The starting design is a 72-residue minibinder against a glycosyl transferase from Pseudomonadota. It lays a short strand alongside one of the target's strands, with a helix resting on the largely hydrophobic surface to either side.

Target sequence: MKYTALIVTFNRLGKLKKTVEETLKLEFTNIVIVNNGSTDGTQAWLSSIVDTRVIVLTLTENTGGAGGFKTGSQYICEQLASDWVFFYDDDAYPYPDTLKSFHSWISGDVGYLVDW

Starting binder sequence: SGIRDAKEFFKELLEDLENGEDVPVFAVILNLPAEDLEVIAEYYADFKGASREEKKKIIREIIEFLEELESQ

In silico complex, binder last:
Amino acid sequence: MKYTALIVTFNRLGKLKKTVEETLKLEFTNIVIVNNGSTDGTQAWLSSIVDTRVIVLTLTENTGGAGGFKTGSQYICEQLASDWVFFYDDDAYPYPDTLKSFHSWISGDVGYLVDW
Amino acid sequence: SGIRDAKEFFKELLEDLENGEDVPVFAVILNLPAEDLEVIAEYYADFKGASREEKKKIIREIIEFLEELESQ
Repeated sequence: MKYTALIVTFNRLGKLKKTVEETLKLEFTNIVIVNNGSTDGTQAWLSSIVDTRVIVLTLTENTGGAGGFKTGSQYICEQLASDWVFFYDDDAYPYPDTLKSFHSWISGDVGYLVDW
Repeated sequence: SGIRDAKEFFKELLEDLENGEDVPVFAVILNLPAEDLEVIAEYYADFKGASREEKKKIIREIIEFLEELESQ
């Protein structure tokens, strides 16, 4: 199973930093970040990230959460080999064991999904 | 199937909301046509910032949508 994180952000750089740092600790195959037209230094910070799994999609204006999800999921569908996308806000992140627990659950090994 | 697994995932999220927890993340599958992914994106747009009761309503609607897809 290949898992991709999809994070949509707009003008929340401080919270985004924590979200991305925690997401990098998990075993996502790719981490797609949609920058929804931020003006607060978000693009510069995203450009400074040194991790080959990180893919930044930059929009010129805020297209809302739905627009960000659509842009990100279309990119993932067209350009990446991914089975599942975990989509979440720029101020949230899964618990460290989430991917392992989710993988076990979809494989039928356990009947309980680990919390977020 | 992927749709069945997605339904069970959303049912678990609904239970978490019923138990007083917040749910900040979706998991989706990518084997859906773009128009079906767009429907799910519309639900997510309403989900962000929604009250617990609104989130439960949205999750029930997503489950119903997935059930319709599975029956096709």

The binder's first helix lies against target W84, F102, W105, L113 and W116. A loop and the strand follow, making backbone hydrogen bonds to target F87 and V85, and the second helix reaches target A66, F69, F87 and D89. All structures and outcomes here are computed, with each effect judged from a predicted interface and none measured.

## A6→Y in the first helix

Binder A6 rests against target W84. What happens when its methyl group becomes a tyrosine side chain?

The mutant ranks far worse than the starting design, which remains the current lead. No reliable binding arrangement emerges, so there are no new contacts to read. A plausible explanation is that the space beside the tryptophan is too tight for a ring.

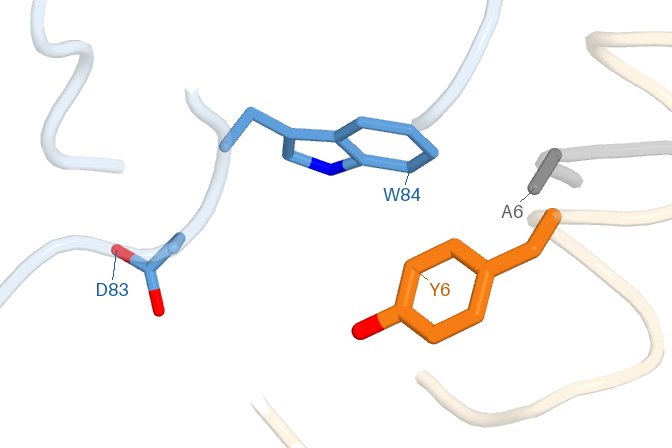
A6→Y near target D83 and W84, with the old side chain in gray, the new one in orange and target residues in blue. Only one of the repeated predictions is pictured each time, with dashes for its possible hydrogen bonds; the discussion ignores those that don't recur across predictions.

## P24→S in the loop

Binder P24, in the loop before the strand, only grazes target F87, Y88, D89 and A92. How does a small, polar serine fare here?

Predicted binding is weaker. Serine makes similarly faint contacts, with target F87, Y88, A92 and W116. Since proline restricts the backbone, the cost may come from a looser loop.

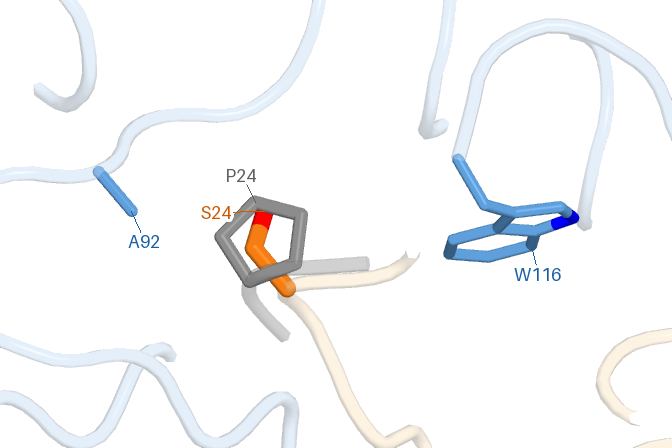
P24→S with target A92 and W116.

## F26→Y in the loop

Binder F26 makes a backbone hydrogen bond with target F87. What does tyrosine's added hydroxyl do?

The modelled interface deteriorates. Y26 lies against target F86, Y88, P94 and W116 and hydrogen-bonds to the backbone of W116. Elsewhere, binder V28, A34 and K48 gain contacts, while binder F9 leaves target F102. These contacts do not readily explain the decline, though placing a polar hydroxyl among hydrophobic groups may carry a cost.

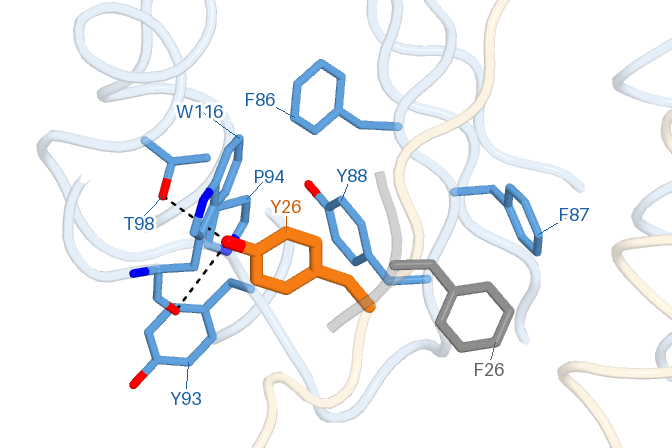
F26→Y, with the old binder laid onto the new pose, near target F86, Y88, P94 and W116.

## D5→E in the first helix

Binder D5 leans on target W84. Glutamate keeps the charge and adds one methylene, so does the extra reach matter?

Predicted affinity falls. E5 still touches the same tryptophan, and the contacts offer no clear reason for the difference.

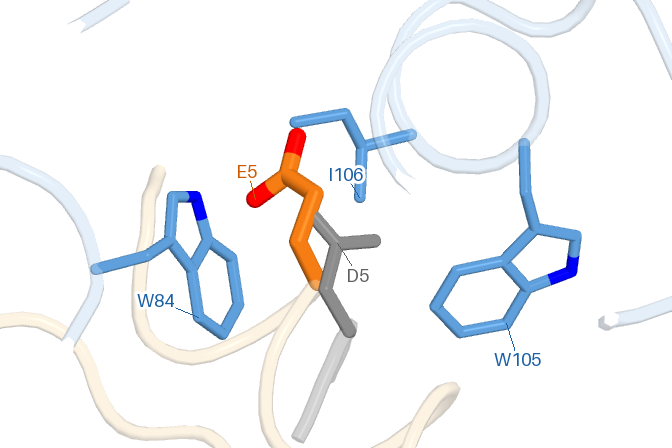
D5→E beside target W84, W105 and I106.

## K48→Y in the second helix

Binder K48 forms a salt bridge with target D89, but also sits near the positive charge of target R12. What comes of substituting a neutral tyrosine?

The change is expected to reduce affinity. Y48 only brushes target D89, and although binder A27 gains contact with target F87, binder F9 loses target F102. The salt bridge was probably worth more than any relief from repulsion.

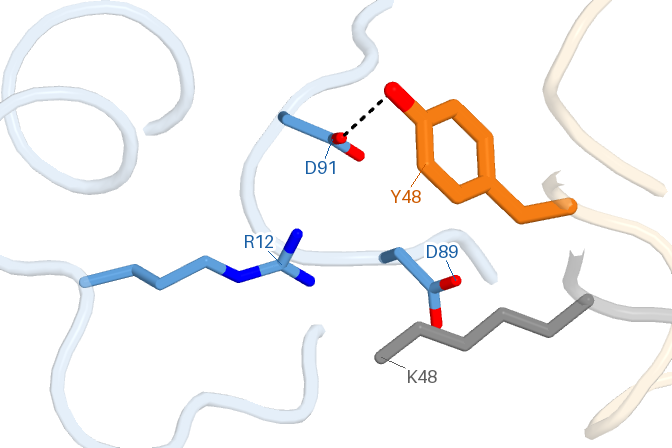
K48→Y with target R12, D89 and D91.

## P24→V in the loop

Binder P24 has only glancing contacts around target Y88 and A92. How does a branched, hydrophobic valine compare?

It ranks far worse, and the prediction fails to settle on a dependable placement for the binder. As with serine, the loss of proline's backbone constraint is a possible cause.

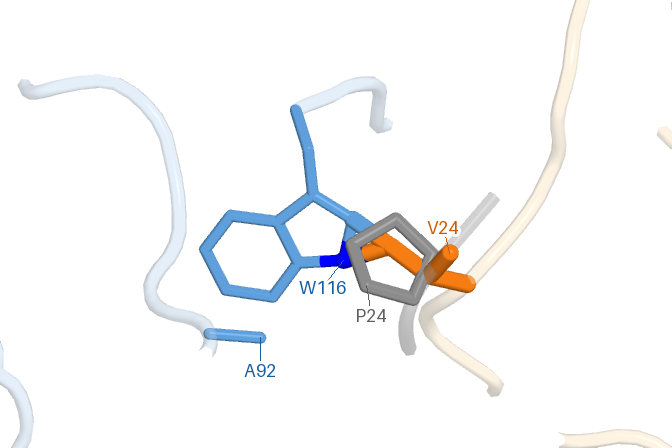
P24→V near target A92 and W116.

## Y44→F in the second helix

Binder Y44 sits against target F87. What happens if phenylalanine keeps the ring and drops the hydroxyl?

Predicted binding weakens. F44 touches target F69 as well as F87, and binder K48 gains a salt bridge with target D90, so the contacts alone do not account for the result. The hydroxyl may help to position the ring.

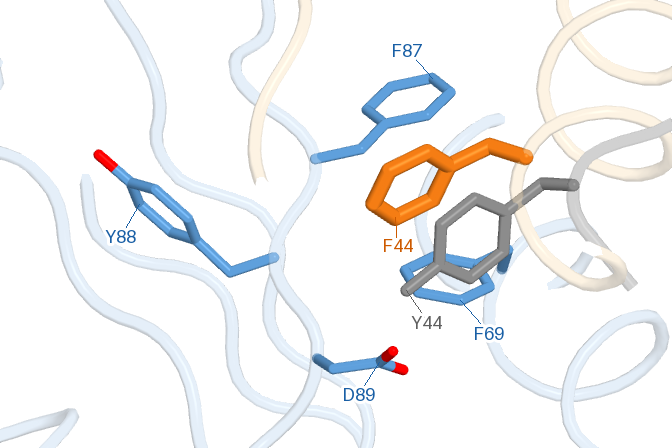
Y44→F among target F69, F87, Y88 and D89.

## A27→I in the strand

Binder A27 faces target W84, F86 and F102. What does the larger, β-branched isoleucine do in its place?

The modelled interface improves greatly, and this mutant becomes the current lead. I27 lies against target F87 and makes the backbone hydrogen bond to it that binder F26 made before. The F26 ring now meets target W116, binder A34 reaches target Q74, and binder A41 reaches target K70, while binder F9 loses target F102.

The change of partners suggests that the strand has shifted its register along the target. Isoleucine favors strand geometry and offers more hydrophobic surface than alanine, which may stabilize that alignment.

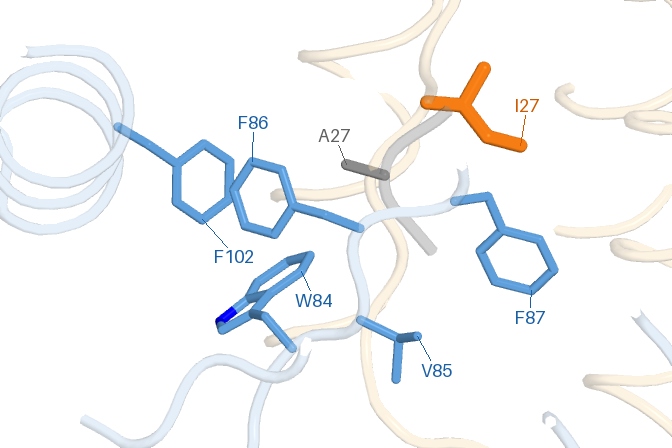
A27→I with target W84, V85, F86, F87 and F102.

## V25→I in the loop

With A27→I carried forward, binder V25 touches target A92. What difference does isoleucine's one additional carbon make?

Predicted affinity falls sharply. I25 still touches the same alanine, so the contacts leave the drop unexplained. The loop may have little room for added bulk here.

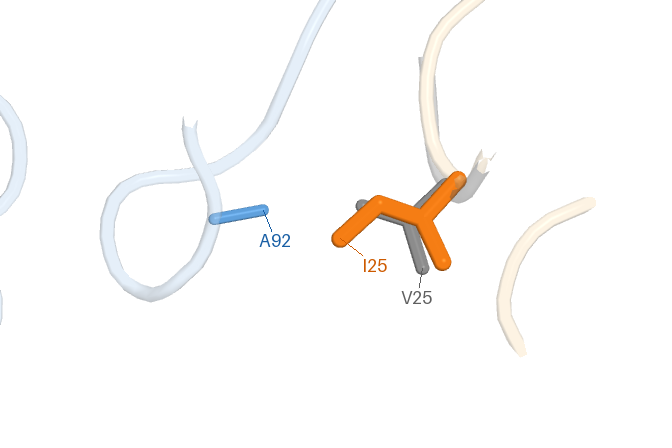
V25→I beside target A92.

## E12→M in the first helix

In the current lead, binder E12 lies against target Y112. How does an uncharged, flexible methionine do there?

The mutant ranks about the same and is not kept. M12 contacts target W116, binder I40 gains target F87, and binder Y44 hydrogen-bonds to the backbone of target D89. Methionine generally suits aromatic neighbors, but these contacts bring no clear predicted benefit.

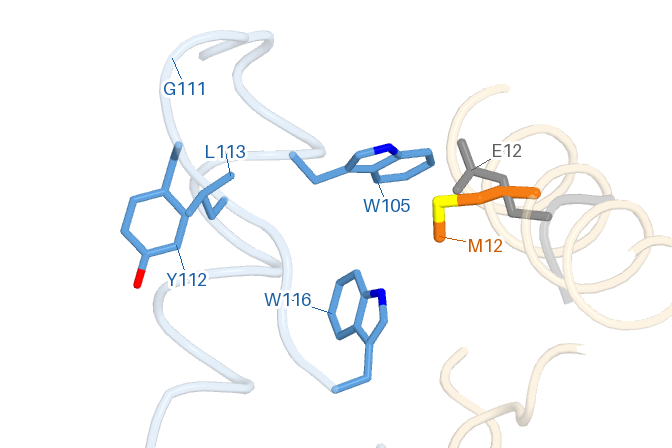
E12→M near target W105, Y112, L113 and W116.

## P24→F in the loop

Binder P24 now rests on target W116. What if phenylalanine presents an aromatic ring to that tryptophan?

Predicted binding is much weaker. F24 keeps the same partner, so the contact itself says little. Serine, valine and phenylalanine differ widely in size and polarity, yet all rank below proline, which points to backbone shape as the likely requirement.

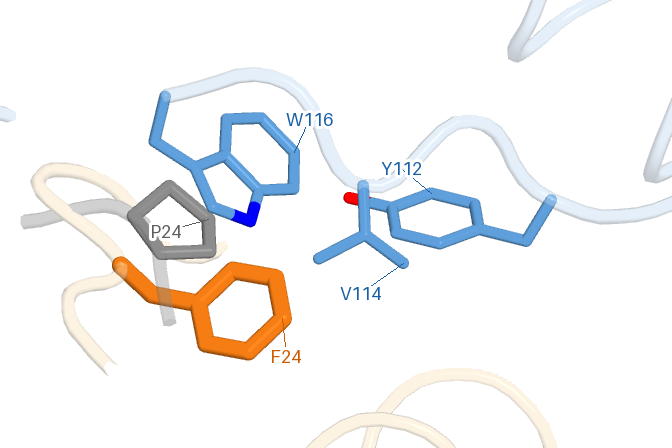
P24→F with target Y112, V114 and W116.

## Y44→F alongside I27

In the current lead, binder Y44 nestles against target F69, F87 and Y88. Does removing its hydroxyl play out differently in this setting?

The modelled interface deteriorates again, this time severely. F44 holds no consistent contact with the target. Binder I27 and I29 both lose their packing against target F87, and binder N31 loses its packing against target S82. New salt bridges, from binder E38 to target K70 and binder K48 to target D91, do not compensate. The hydroxyl may hold the ring in a position that also supports the strand.

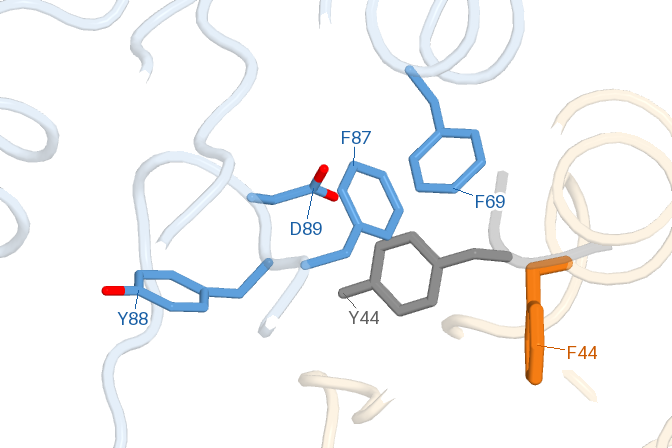
Y44→F in the I27 binder, with target F69, F87, Y88 and D89.

## E8→M in the first helix

Binder E8 lies along target W105. Does it matter if methionine replaces the charged side chain?

Predicted affinity is essentially unchanged, and the current lead keeps E8. M8 touches the same tryptophan. Both residues have an aliphatic stretch, which may be all this contact needs.

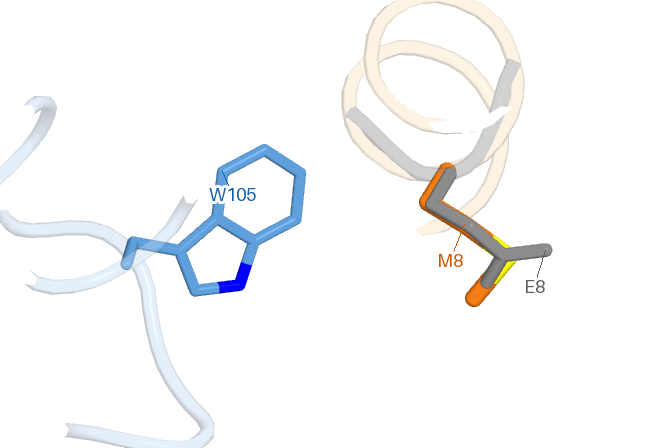
E8→M beside target W105.

## Y44→I in the second helix

Binder Y44 has aromatic partners in target F69, F87 and Y88. How does isoleucine, hydrophobic but shorter and branched, fare among them?

The mutant ranks far worse and yields no trustworthy bound structure. Isoleucine lacks both the ring and the hydroxyl. Taken with the phenylalanine mutants, this suggests that hydrophobicity alone is not enough here.

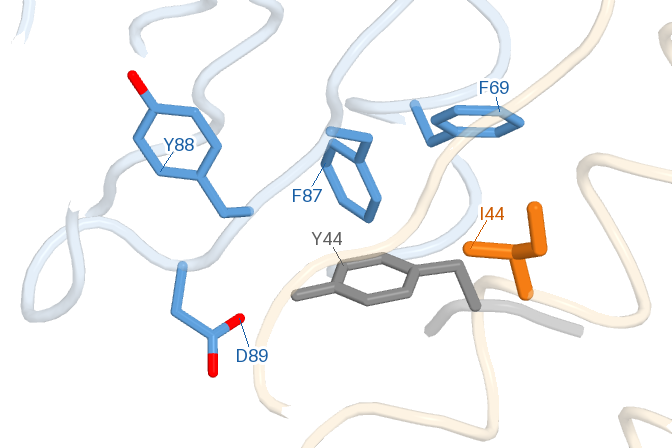
Y44→I near target F69, F87, Y88 and D89.

## I29→A in the strand

Binder I29 makes a backbone hydrogen bond with target V85 and presses against target F87. What follows from trimming it to alanine?

The substitution is expected to reduce affinity substantially. A29 retains both interactions, and binder K48 adds a salt bridge with target D91, so no lost partner explains the result. Alanine probably covers less of the aromatic ring, and it is less inclined to form a strand.

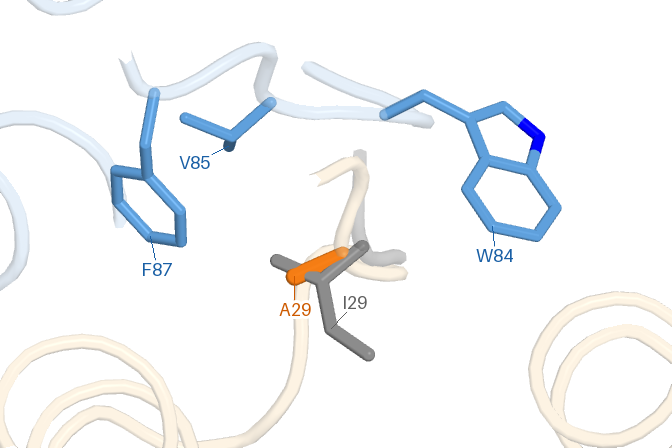
I29→A with target W84, V85 and F87.

## F26→W in the loop

In the current lead, binder F26 occupies a pocket formed by target F86, Y88, P94, T98 and W116. How does the pocket respond to tryptophan?

Predicted binding is stronger, and F26→W joins A27→I in the current lead. W26 keeps the same partners, so the gain likely comes from its broader ring filling the space more fully. Tyrosine, tried before A27→I, added a polar tip instead of more ring surface, although the different backgrounds limit that comparison.

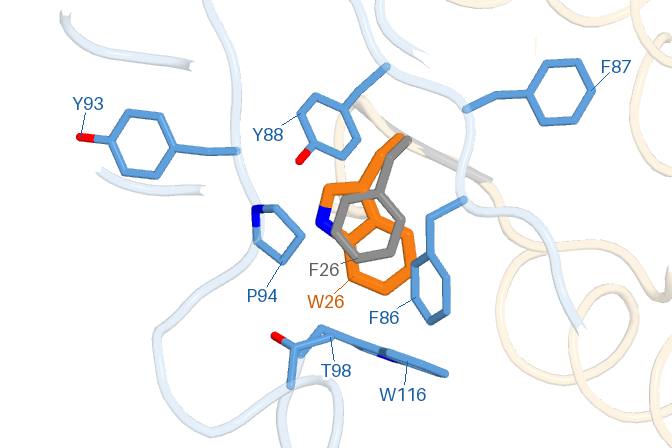
F26→W among target F86, Y88, P94, T98 and W116.

## I29→P in the strand

Binder I29 still pairs with the backbone of target V85 and touches target F87. What does proline's rigidity do at this position?

Predicted affinity drops. P29 contacts target W84 instead, and the backbone hydrogen bond is gone. The loop also rearranges, with binder P24 moving from target W116 to A92 and binder V25 from target A92 to F86 and Y88, while binder E12 loses target L113. Proline has no amide hydrogen to donate, which probably disrupts the strand pairing.

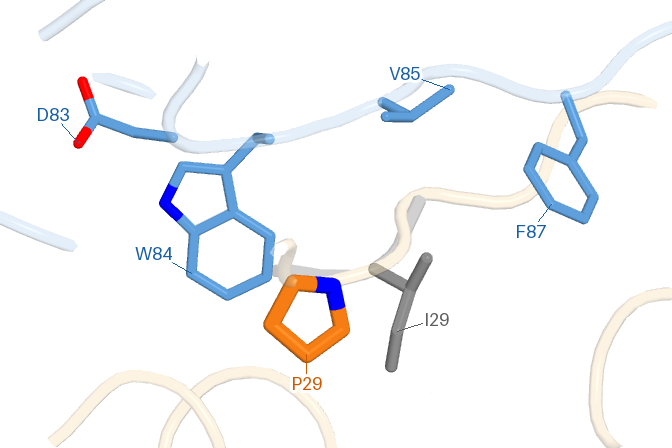
I29→P near target D83, W84, V85 and F87.

## A34→G in the second helix

Binder A34 sits against target C77. What happens when glycine takes away its methyl group?

The ranking hardly moves, and alanine stays. G34 only skims the cysteine, while binder L37 and A41 gain contact with target F87. Either the methyl contributes little or the new packing offsets its loss.

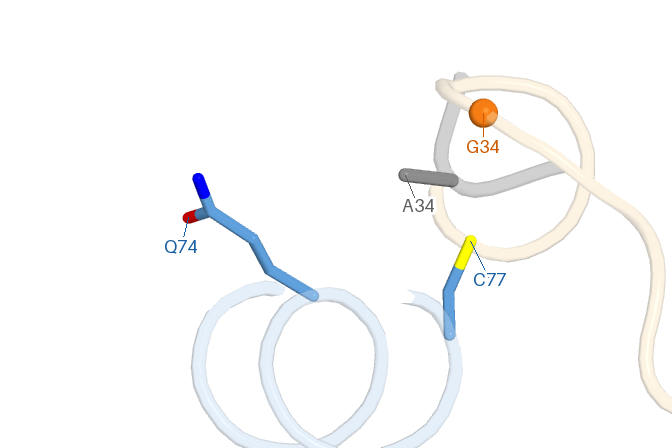
A34→G with target Q74 and C77.

## What this target wants

The best design overall carries A27→I and F26→W. It ranks far better than the start, and its interface is predicted with confidence.

Final binder sequence: SGIRDAKEFFKELLEDLENGEDVPVWIVILNLPAEDLEVIAEYYADFKGASREEKKKIIREIIEFLEELESQ

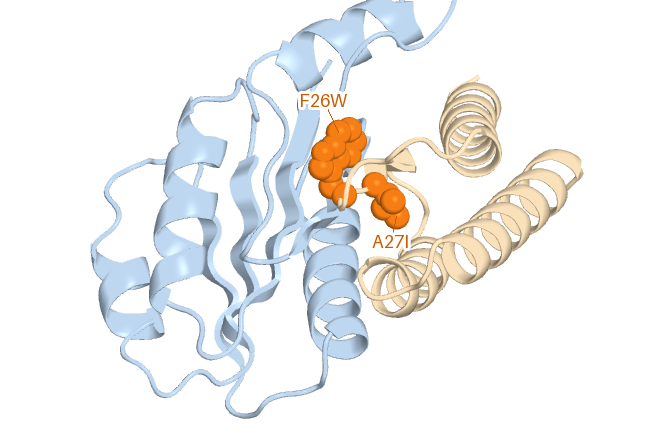
The final complex, with the target in pale blue, the binder in pale orange and the substituted side chains W26 and I27 as orange spheres.

The predictions favor a binder that pairs its strand with the target's and covers the aromatic residues on both sides. Binder I27 and I29 hydrogen-bond to the backbone of target F87 and V85, respectively, and both pack against F87. Isoleucine ranks far above alanine at each position. Between them, binder V28 faces target W84, F86 and F102. Binder position 26 does best with tryptophan, in the pocket around target Y88 and W116.

Around this core, the predictions favor keeping the binder's proline at 24, valine at 25, aspartate at 5 and small alanine at 6. Its second helix does best with tyrosine at 44, hydroxyl included, and a lysine at 48 that can pair with target D89. Methionine at binder position 8 or 12 and glycine at 34 make little predicted difference.

The changes to avoid in the binder are added bulk at 6 or 25, loss of the loop proline, proline or alanine at 29, and removal of the Y44 hydroxyl or the K48 salt bridge. Extra contacts alone are a poor guide, since several mutants gain them and still rank worse.